Mutational analysis of a nanobody against a Hoylesella sigma-70 region 4 protein

The starting design was a 126-residue nanobody, modelled with its CDR1 and CDR3 loops against a largely helical site on an RNA polymerase sigma-70 region 4 domain-containing protein from Hoylesella.

Target sequence, possibly a single domain: MDALTAEMHAVLMHLGQNPGCISHRMEHYIEHIFHLLPADHETIALQYFGIFGKTAVPLDRLAETNGYSLETMAMQIETDLRRLAVTPEWQMVRQLIQF

Starting binder sequence: EVQLVESGGGLVQPGGSLRLSCAASGRLFKIYSMAWYRQAPGKGRELVAGITSGGSTEYADSVKGRFTISRDNAKNTLYLQMNSLRPEDTAVYYCVALPVGNVDELHSPYYLGSYWGQGTLVTVSS

Computed backbone of the complex, before any changes:
């Protein structure tokens, strides 16, 4: 992953594993960023991270459920994050987020 | 693109001690879990010790009581204190950053978004 995508991945993994680590307002803002993805891609991403009401699903189980190889599922998640990481919305999160 | 650079490896006699260090780049060190893996000649990579972002630790049975993992988030540095070294501890030791939060997940270092250092050689021999 490139640096921006890697940073976003780490932030979202941390958010899923530490509920309440950021403000409720920031959580709501991040949730709206995911609406930039197609609805099925959004659902899969939220399940992968275990955020915004979804329970985290291991990547191999997520791939199996969606009929993908592990490699294809990982590539979709990375690609979707890359699209979000370069948005002005995510760049604002990067500047403001505190853990 | 987390960069990890190990140091502190070398040749040591059985019963000796070494302290490994791993310098990490980036402002997100504190949210990563960190681990030391090792690979002996002709063998696969195995978990030696891990420490989660929350500070929980895990050790391989073969090193319990002899090795101590620690981290300093202010210095972006991971440490492994190795005491009572044995010839079977001879390996290349790798620093690993993992985007996981609990100790069970430290055993699966091939998560999306994990990063590895180049390794540092530890040789335990007379």
């Amino acid at each position: 992953m490139d640096a921006l995508t890697a940073e976003m991945h780490a932030v979202l993994m941390h958010l899923g594993q530490n509920p309440g680590c950021i403000s409720h307002r920031m959580e709501h803002y991040i949730e709206h960023i995911f609406h930039l993805l197609p609805a099925d891609h959004e659902t899969i991403a939220l399940q992968y991270f275990g955020i915004f009401g979804k329970t985290a699903v291991p990547l191999d189980r997520l791939a199996e459920t969606n009929g993908y190889s592990l490699e294809t599922m990982a590539m979709q998640i990375e690609t979707d994050l890359r699209r979000l990481a370069v948005t002005p919305e995510w760049q604002m999160v990067r500047q403001l987020i505190q853990f | 693109e987390v960069q990890l650079v190990e140091s502190g490896g070398g040749l040591v006699q059985p019963g000796g001690s070494l302290r490994l260090s791993c310098a990490a780049s980036g402002r997100l060190f504190k949210i990563y879990s960190m681990a030391w893996y090792r690979q002996a000649p002709g063998k696969g990579r195995e978990l030696v010790a891990g420490i989660t972002s929350g500070g929980s630790t895990e050790y391989a049975d073969s090193v319990k009581g002899r090795f101590t993992i620690s981290r300093d988030n202010a210095k972006n540095t991971l440490y492994l204190q190795m005491n009572s070294l044995r010839p079977e501890d001879t390996a290349v030791y790798y620093c690993v950053a993992l985007p996981v939060g609990n100790v069970d997940e430290l055993h699966s270092p091939y998560y999306l978004g994990s990063y590895w250092g180049q390794g540092t050689l530890v040789t335990v021999s007379s």

Numbering runs sequentially along each chain, without an antibody scheme. In CDR1, Arg27 formed a salt bridge with target Glu7 but lay near the like-charged target Arg94. Binder Leu28 rested on target Glu7, Ile31 on target Ala10, His14 and Phe99, and Tyr32 on target Ala10. In CDR3, Pro99 met target His9 and Met13, the Gly101 backbone hydrogen-bonded to target Gln17, and Leu112 lay against target Met1, His9 and Ile77.

Every structure and binding outcome here came from prediction, not measurement. Each variant was built on and compared with the baseline, the best design so far.

(1) With R27N/Y32W/G113T engineered into the binder, it was predicted to be a far looser partner. No reliable pose emerged. Asn27 removed the charge that had paired with target Glu7, tryptophan enlarged the ring over target Ala10, and Thr113 added bulk near target Met1 and His9, but their effects could not be separated.

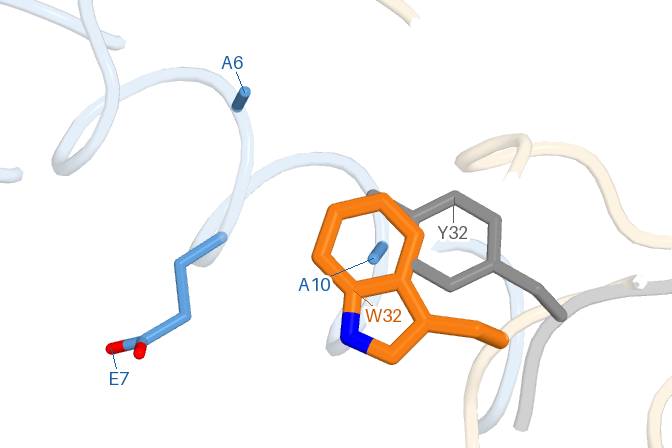
Y32W beside target Ala6, Glu7 and Ala10, with the old side chain gray, the new one orange and target residues blue. Each close-up shows one of several predicted models, with close polar atoms joined by dashes; the discussion ignores those that don't recur across predictions.

(2) For K30R/N102R/Y115I, the computed call was better binding. Lys30 had only grazed target Phe99, whereas the longer arginine hydrogen-bonded to its backbone. Binder Leu28 also gained target Phe99, and Ile31 gained target Val11, suggesting a better-seated CDR1. Neither Arg102 nor Ile115 made a lasting contact. This variant became the baseline.

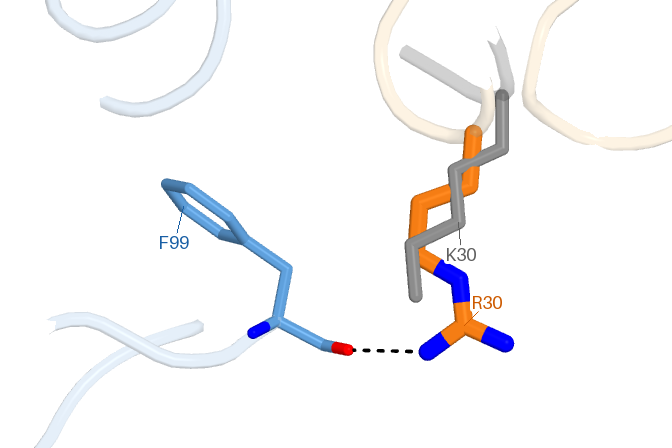
K30R beside target Phe99.

(3) With L28F/E105D/Y111F, affinity was expected to increase. Phe28 kept leucine's contacts with target Glu7 and Phe99 and extended to Val11 and Ile97. Phe111 settled against target Met13, where tyrosine had made no persistent contact, while position 105 stayed off the interface. The added nonpolar contact plausibly explained the gain, and all three mutations were carried forward.

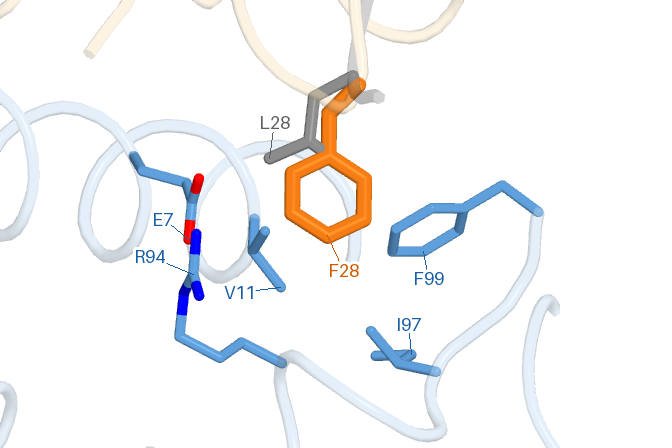
L28F among target Glu7, Val11, Ile97 and Phe99.

(4) In the case of F28Y/I31L/L112V, predicted binding suffered greatly. The binder could not be placed with confidence. The mutations added a hydroxyl near target Val11 and Ile97, moved a branch point beside target Ala10 and His14, and shortened the side chain that had reached target Met1, Leu59 and Ala74. Any of these might have spoiled a close fit.

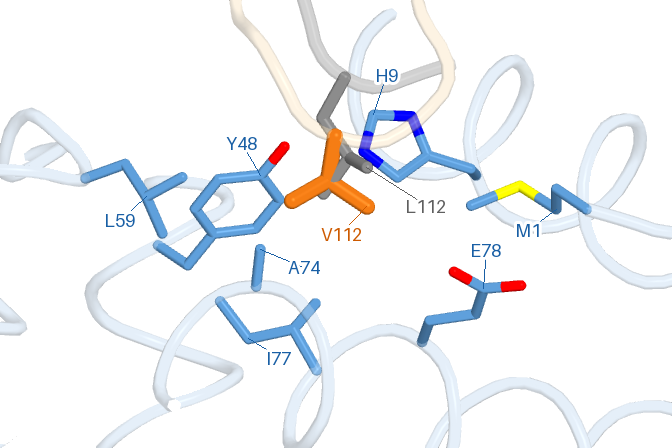
L112V with target Met1, His9, Leu59 and Ala74.

(5) Mutations R27E/P99L/V100L drew a prediction of much weaker binding than the baseline. No dependable complex was obtained. Arg27 had hydrogen-bonded to the backbone of target Arg94, a donor role that a glutamate side chain cannot fill. Pro99 had sat on target His9 and Ala10 and may also have stiffened CDR3, while Val100 had only skimmed target Met13 and Gln17.

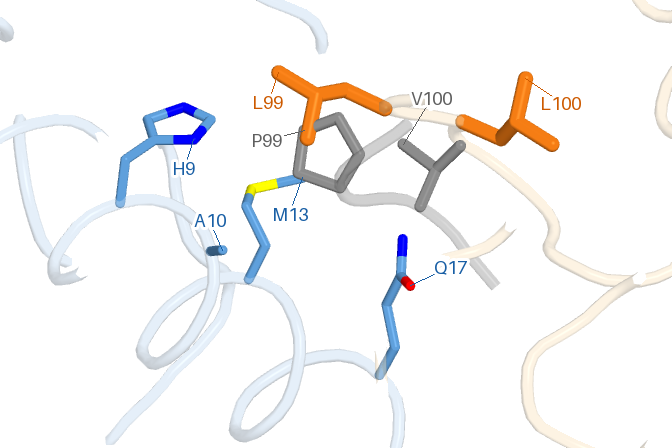
P99L/V100L laid onto the earlier design's pose, with target His9, Ala10, Met13 and Gln17.

(6) Once R27Y/F28W/I31T was introduced, the target was expected to find the binder a much looser partner. The pose was uncertain. Possible causes were loss of the Arg27 hydrogen bond to target Arg94, crowding by tryptophan near target Val11 and Ile97, and a smaller, polar threonine where Ile31 had covered target Ala10, Val11, His14 and Phe99.

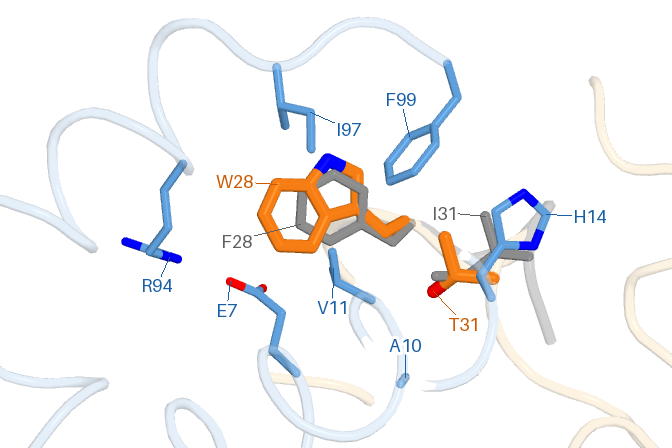
F28W/I31T with target Ala10, Val11, His14, Ile97 and Phe99.

(7) For R30L/I31V/Y32V, the computed call was far worse binding. Leu30 let go of target Phe99, Val31 kept target His14 and Phe99 but lost Ala10 and Val11, and Val32 scarcely reached target Ala10. Binder Phe111 also left target Met13, although Ile115 gained target Ala6. The smaller CDR1 side chains apparently covered too little of the helix.

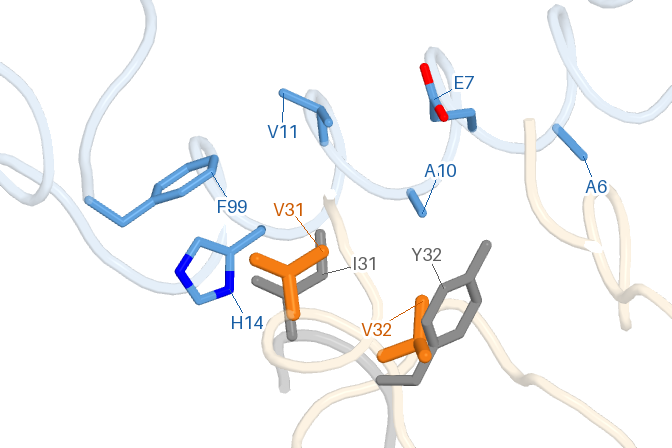
I31V/Y32V facing target Ala10, Val11, His14 and Phe99.

(8) With F28L/Y32W/L98I, affinity was predicted to increase. Trp32 spanned target Ala6 and Ala10, where tyrosine had covered only Ala10; small alanines plausibly leave room for a broad ring. Leu28 gave up target Val11 and Ile97, and position 98 remained out of contact. Binder Glu1 gained a backbone hydrogen bond to target Glu7, and Val100 closed onto target Gln17. This became the baseline, suggesting that Y32W alone had not caused the loss in variant 1.

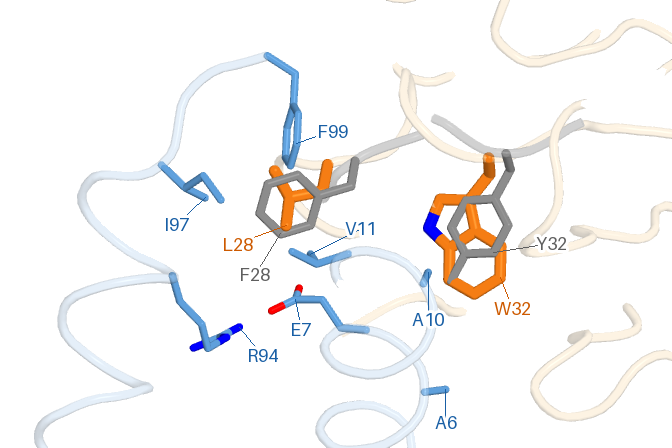
F28L/Y32W with target Ala6, Glu7, Ala10, Val11 and Phe99.

(9) As for L28G/R30K/L112F, modelled binding suffered severely. No credible pose was found. Glycine removed the side chain that had lain on target Glu7 and Phe99, and phenylalanine may have been too bulky beside target Met1 and His9. Arg30 had been only marginally in touch with target Phe99 in this baseline.

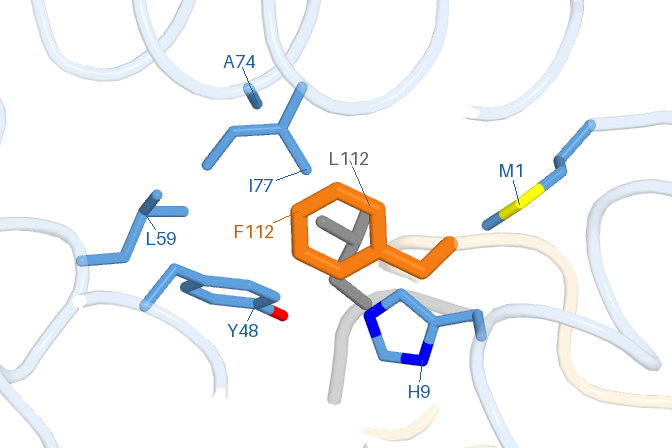
L112F with target Met1, His9, Tyr48 and Ile77.

(10) Mutations R30N/S53R/R102K were predicted to weaken binding relative to the baseline. In CDR2, Arg53 lay against target His14 and hydrogen-bonded to it and Gln17, contacts that serine had lacked. However, binder Val100 and Lys102 fell away from target Gln17, and Glu1 lost its bond to target Glu7. Asn30, like arginine, only brushed target Phe99. The new bonds apparently did not repay the losses.

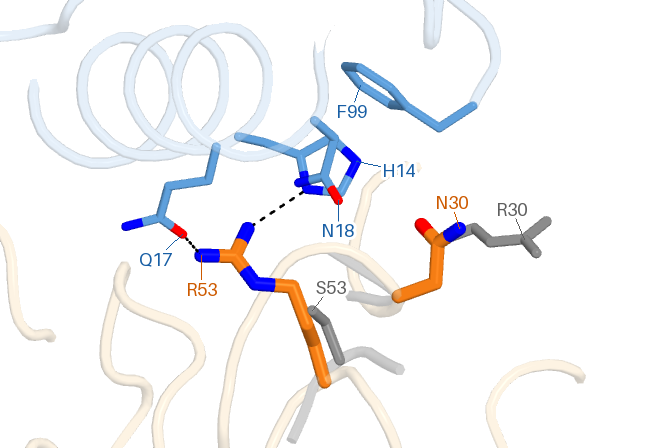
S53R/R30N with target His14, Gln17, Asn18 and Phe99.

(11) Engineering in R30D/P99A/L112I made the binder a far looser partner in the prediction. Asp30 lost a faint contact with target Phe99, Ala99 retained target His9 and Ala10, and Ile112 added target Tyr48, Ala74 and Ile77. Despite further gains elsewhere, binder Val100 and Gly101 released target Gln17, and Glu1 lost its bond to target Glu7. A shift of CDR3 may have cost more than the extra contact returned.

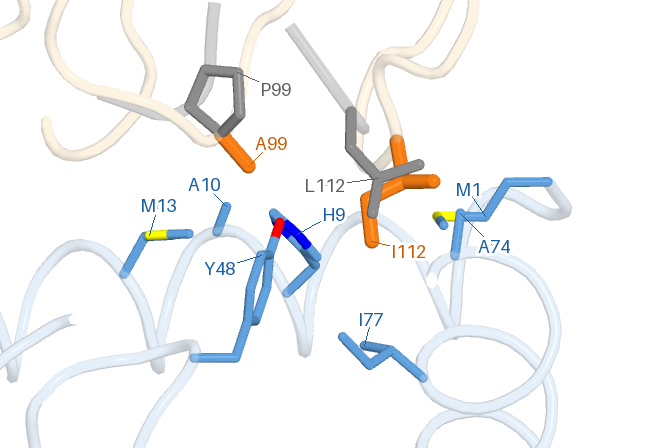
L112I/P99A with target His9, Ala10, Tyr48, Ala74 and Ile77.

(12) For R27Q/W32V/V100S, the predicted call was worse binding. Gln27 lost arginine's hydrogen bonds to the backbone of target Arg94 and Ile97. Val32 left target Ala6 and hardly met Ala10. Ser100 exchanged nonpolar contact with target Gln17 for a hydrogen bond, and binder Leu112 gained target Tyr48, but the CDR1 losses seemed to dominate.

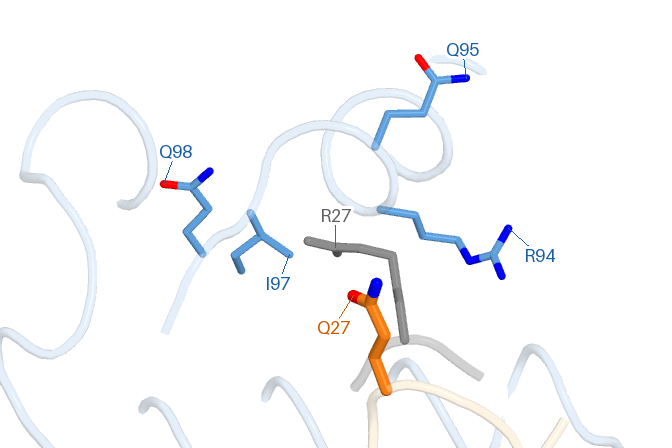
R27Q near target Arg94, Gln95, Ile97 and Gln98.

(13) With R30K/W32Y/S114D, affinity was expected to decrease sharply. Lys30 gained a hydrogen bond to the backbone of target Phe99, but Tyr32 lost target Ala6; position 114 remained out of contact. Binder Glu1 and Arg27 lost their bonds to target Glu7 and Ile97, respectively, and Leu28 left target Phe99. New contacts by binder Tyr110 and Leu112 evidently did not compensate.

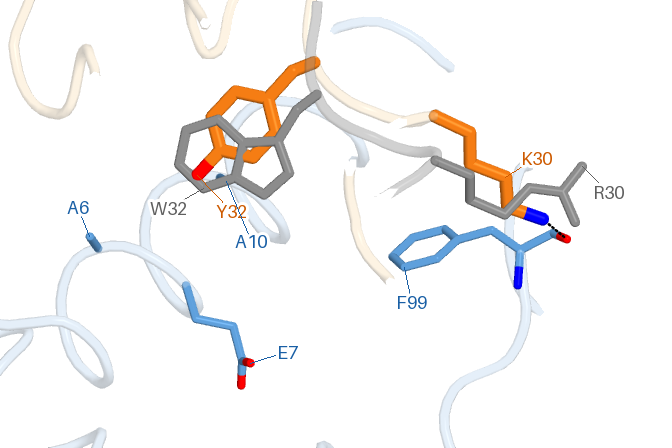
W32Y/R30K with target Ala6, Glu7, Ala10 and Phe99.

(14) In the case of I31T/V100F/G113L, computed binding suffered heavily. The model gave no trustworthy placement. Threonine put a hydroxyl into the largely nonpolar site of Ile31, between target Ala10, Val11, His14 and Phe99. Phe100 added bulk near target Gln17, and Leu113 may have lacked room where glycine had skirted target Met1, Ala6 and His9.

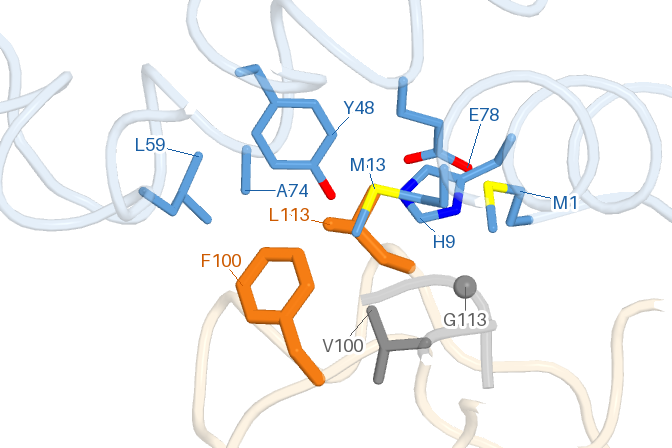
G113L/V100F with target Met1, His9, Met13 and Tyr48.

(15) Mutations R30L/I31Y/L112T gave greatly weakened predicted binding relative to the baseline. The pose was unresolved. Tyrosine may have overfilled the Ile31 site near target Val11 and His14, and threonine offered less nonpolar surface than Leu112 to target Met1 and His9. Leu30 replaced an arginine with little hold on target Phe99.

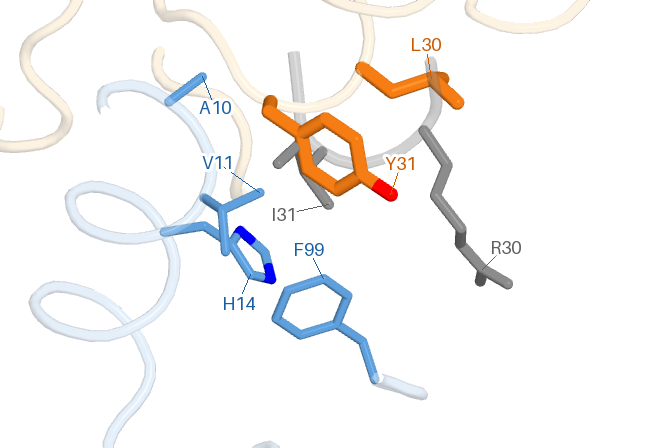
I31Y/R30L with target Ala10, Val11, His14 and Phe99.

(16) With R30K/W32Y/I115Y built in, the binder was predicted to be a much looser partner. Tyr32 again lost target Ala6, which Tyr115 now covered, and Lys30 only grazed target Phe99. Binder Glu1 released target Ala3 and Glu7. Arg27 traded its bond to target Ile97 for a salt bridge with target Glu7, close to the positive target Arg94. Together with variant 13, this implicated R30K, W32Y or both.

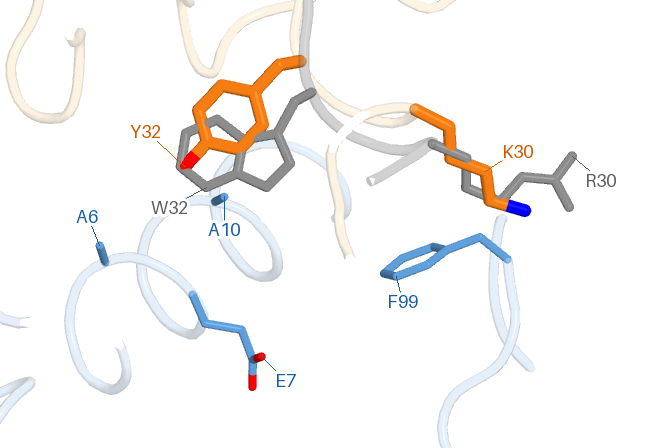
W32Y/R30K beside target Ala6, Glu7, Ala10 and Phe99.

Variant 8 was the best design overall and was predicted to bind far better than the start, with a confidently modelled interface. It carried K30R/Y32W/L98I/N102R/E105D/Y111F/Y115I, position 28 having returned to leucine.

Final binder sequence: EVQLVESGGGLVQPGGSLRLSCAASGRLFRIWSMAWYRQAPGKGRELVAGITSGGSTEYADSVKGRFTISRDNAKNTLYLQMNSLRPEDTAVYYCVAIPVGRVDDLHSPYFLGSIWGQGTLVTVSS

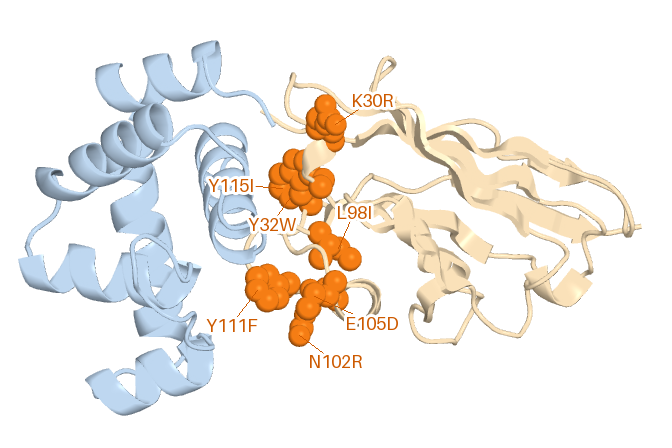
The final complex, with the target pale blue, the binder pale orange and side chains that differ from the start as orange spheres.

The predictions favored close nonpolar coverage of the target helix from Ala6 to Gln17, although no mutation was tested alone. In CDR1, that meant isoleucine at 31 against target Ala10, Val11, His14 and Phe99, tryptophan at 32 over target Ala6 and Ala10, and leucine or phenylalanine at 28. Arginine was favored at 27, bonding to the backbone of target Arg94 and Ile97, and at 30, for reasons its light contact did not explain. In CDR3, the favored set was Pro99, Phe111 and Leu112 around target His9, with Val100 and the Gly101 backbone holding target Gln17; framework Glu1 added a backbone bond to target Glu7. The predictions disfavored variants that replaced binder Arg27, Ile31, Pro99 or Leu112, shrank position 32 or enlarged Gly113, even when new contacts appeared elsewhere.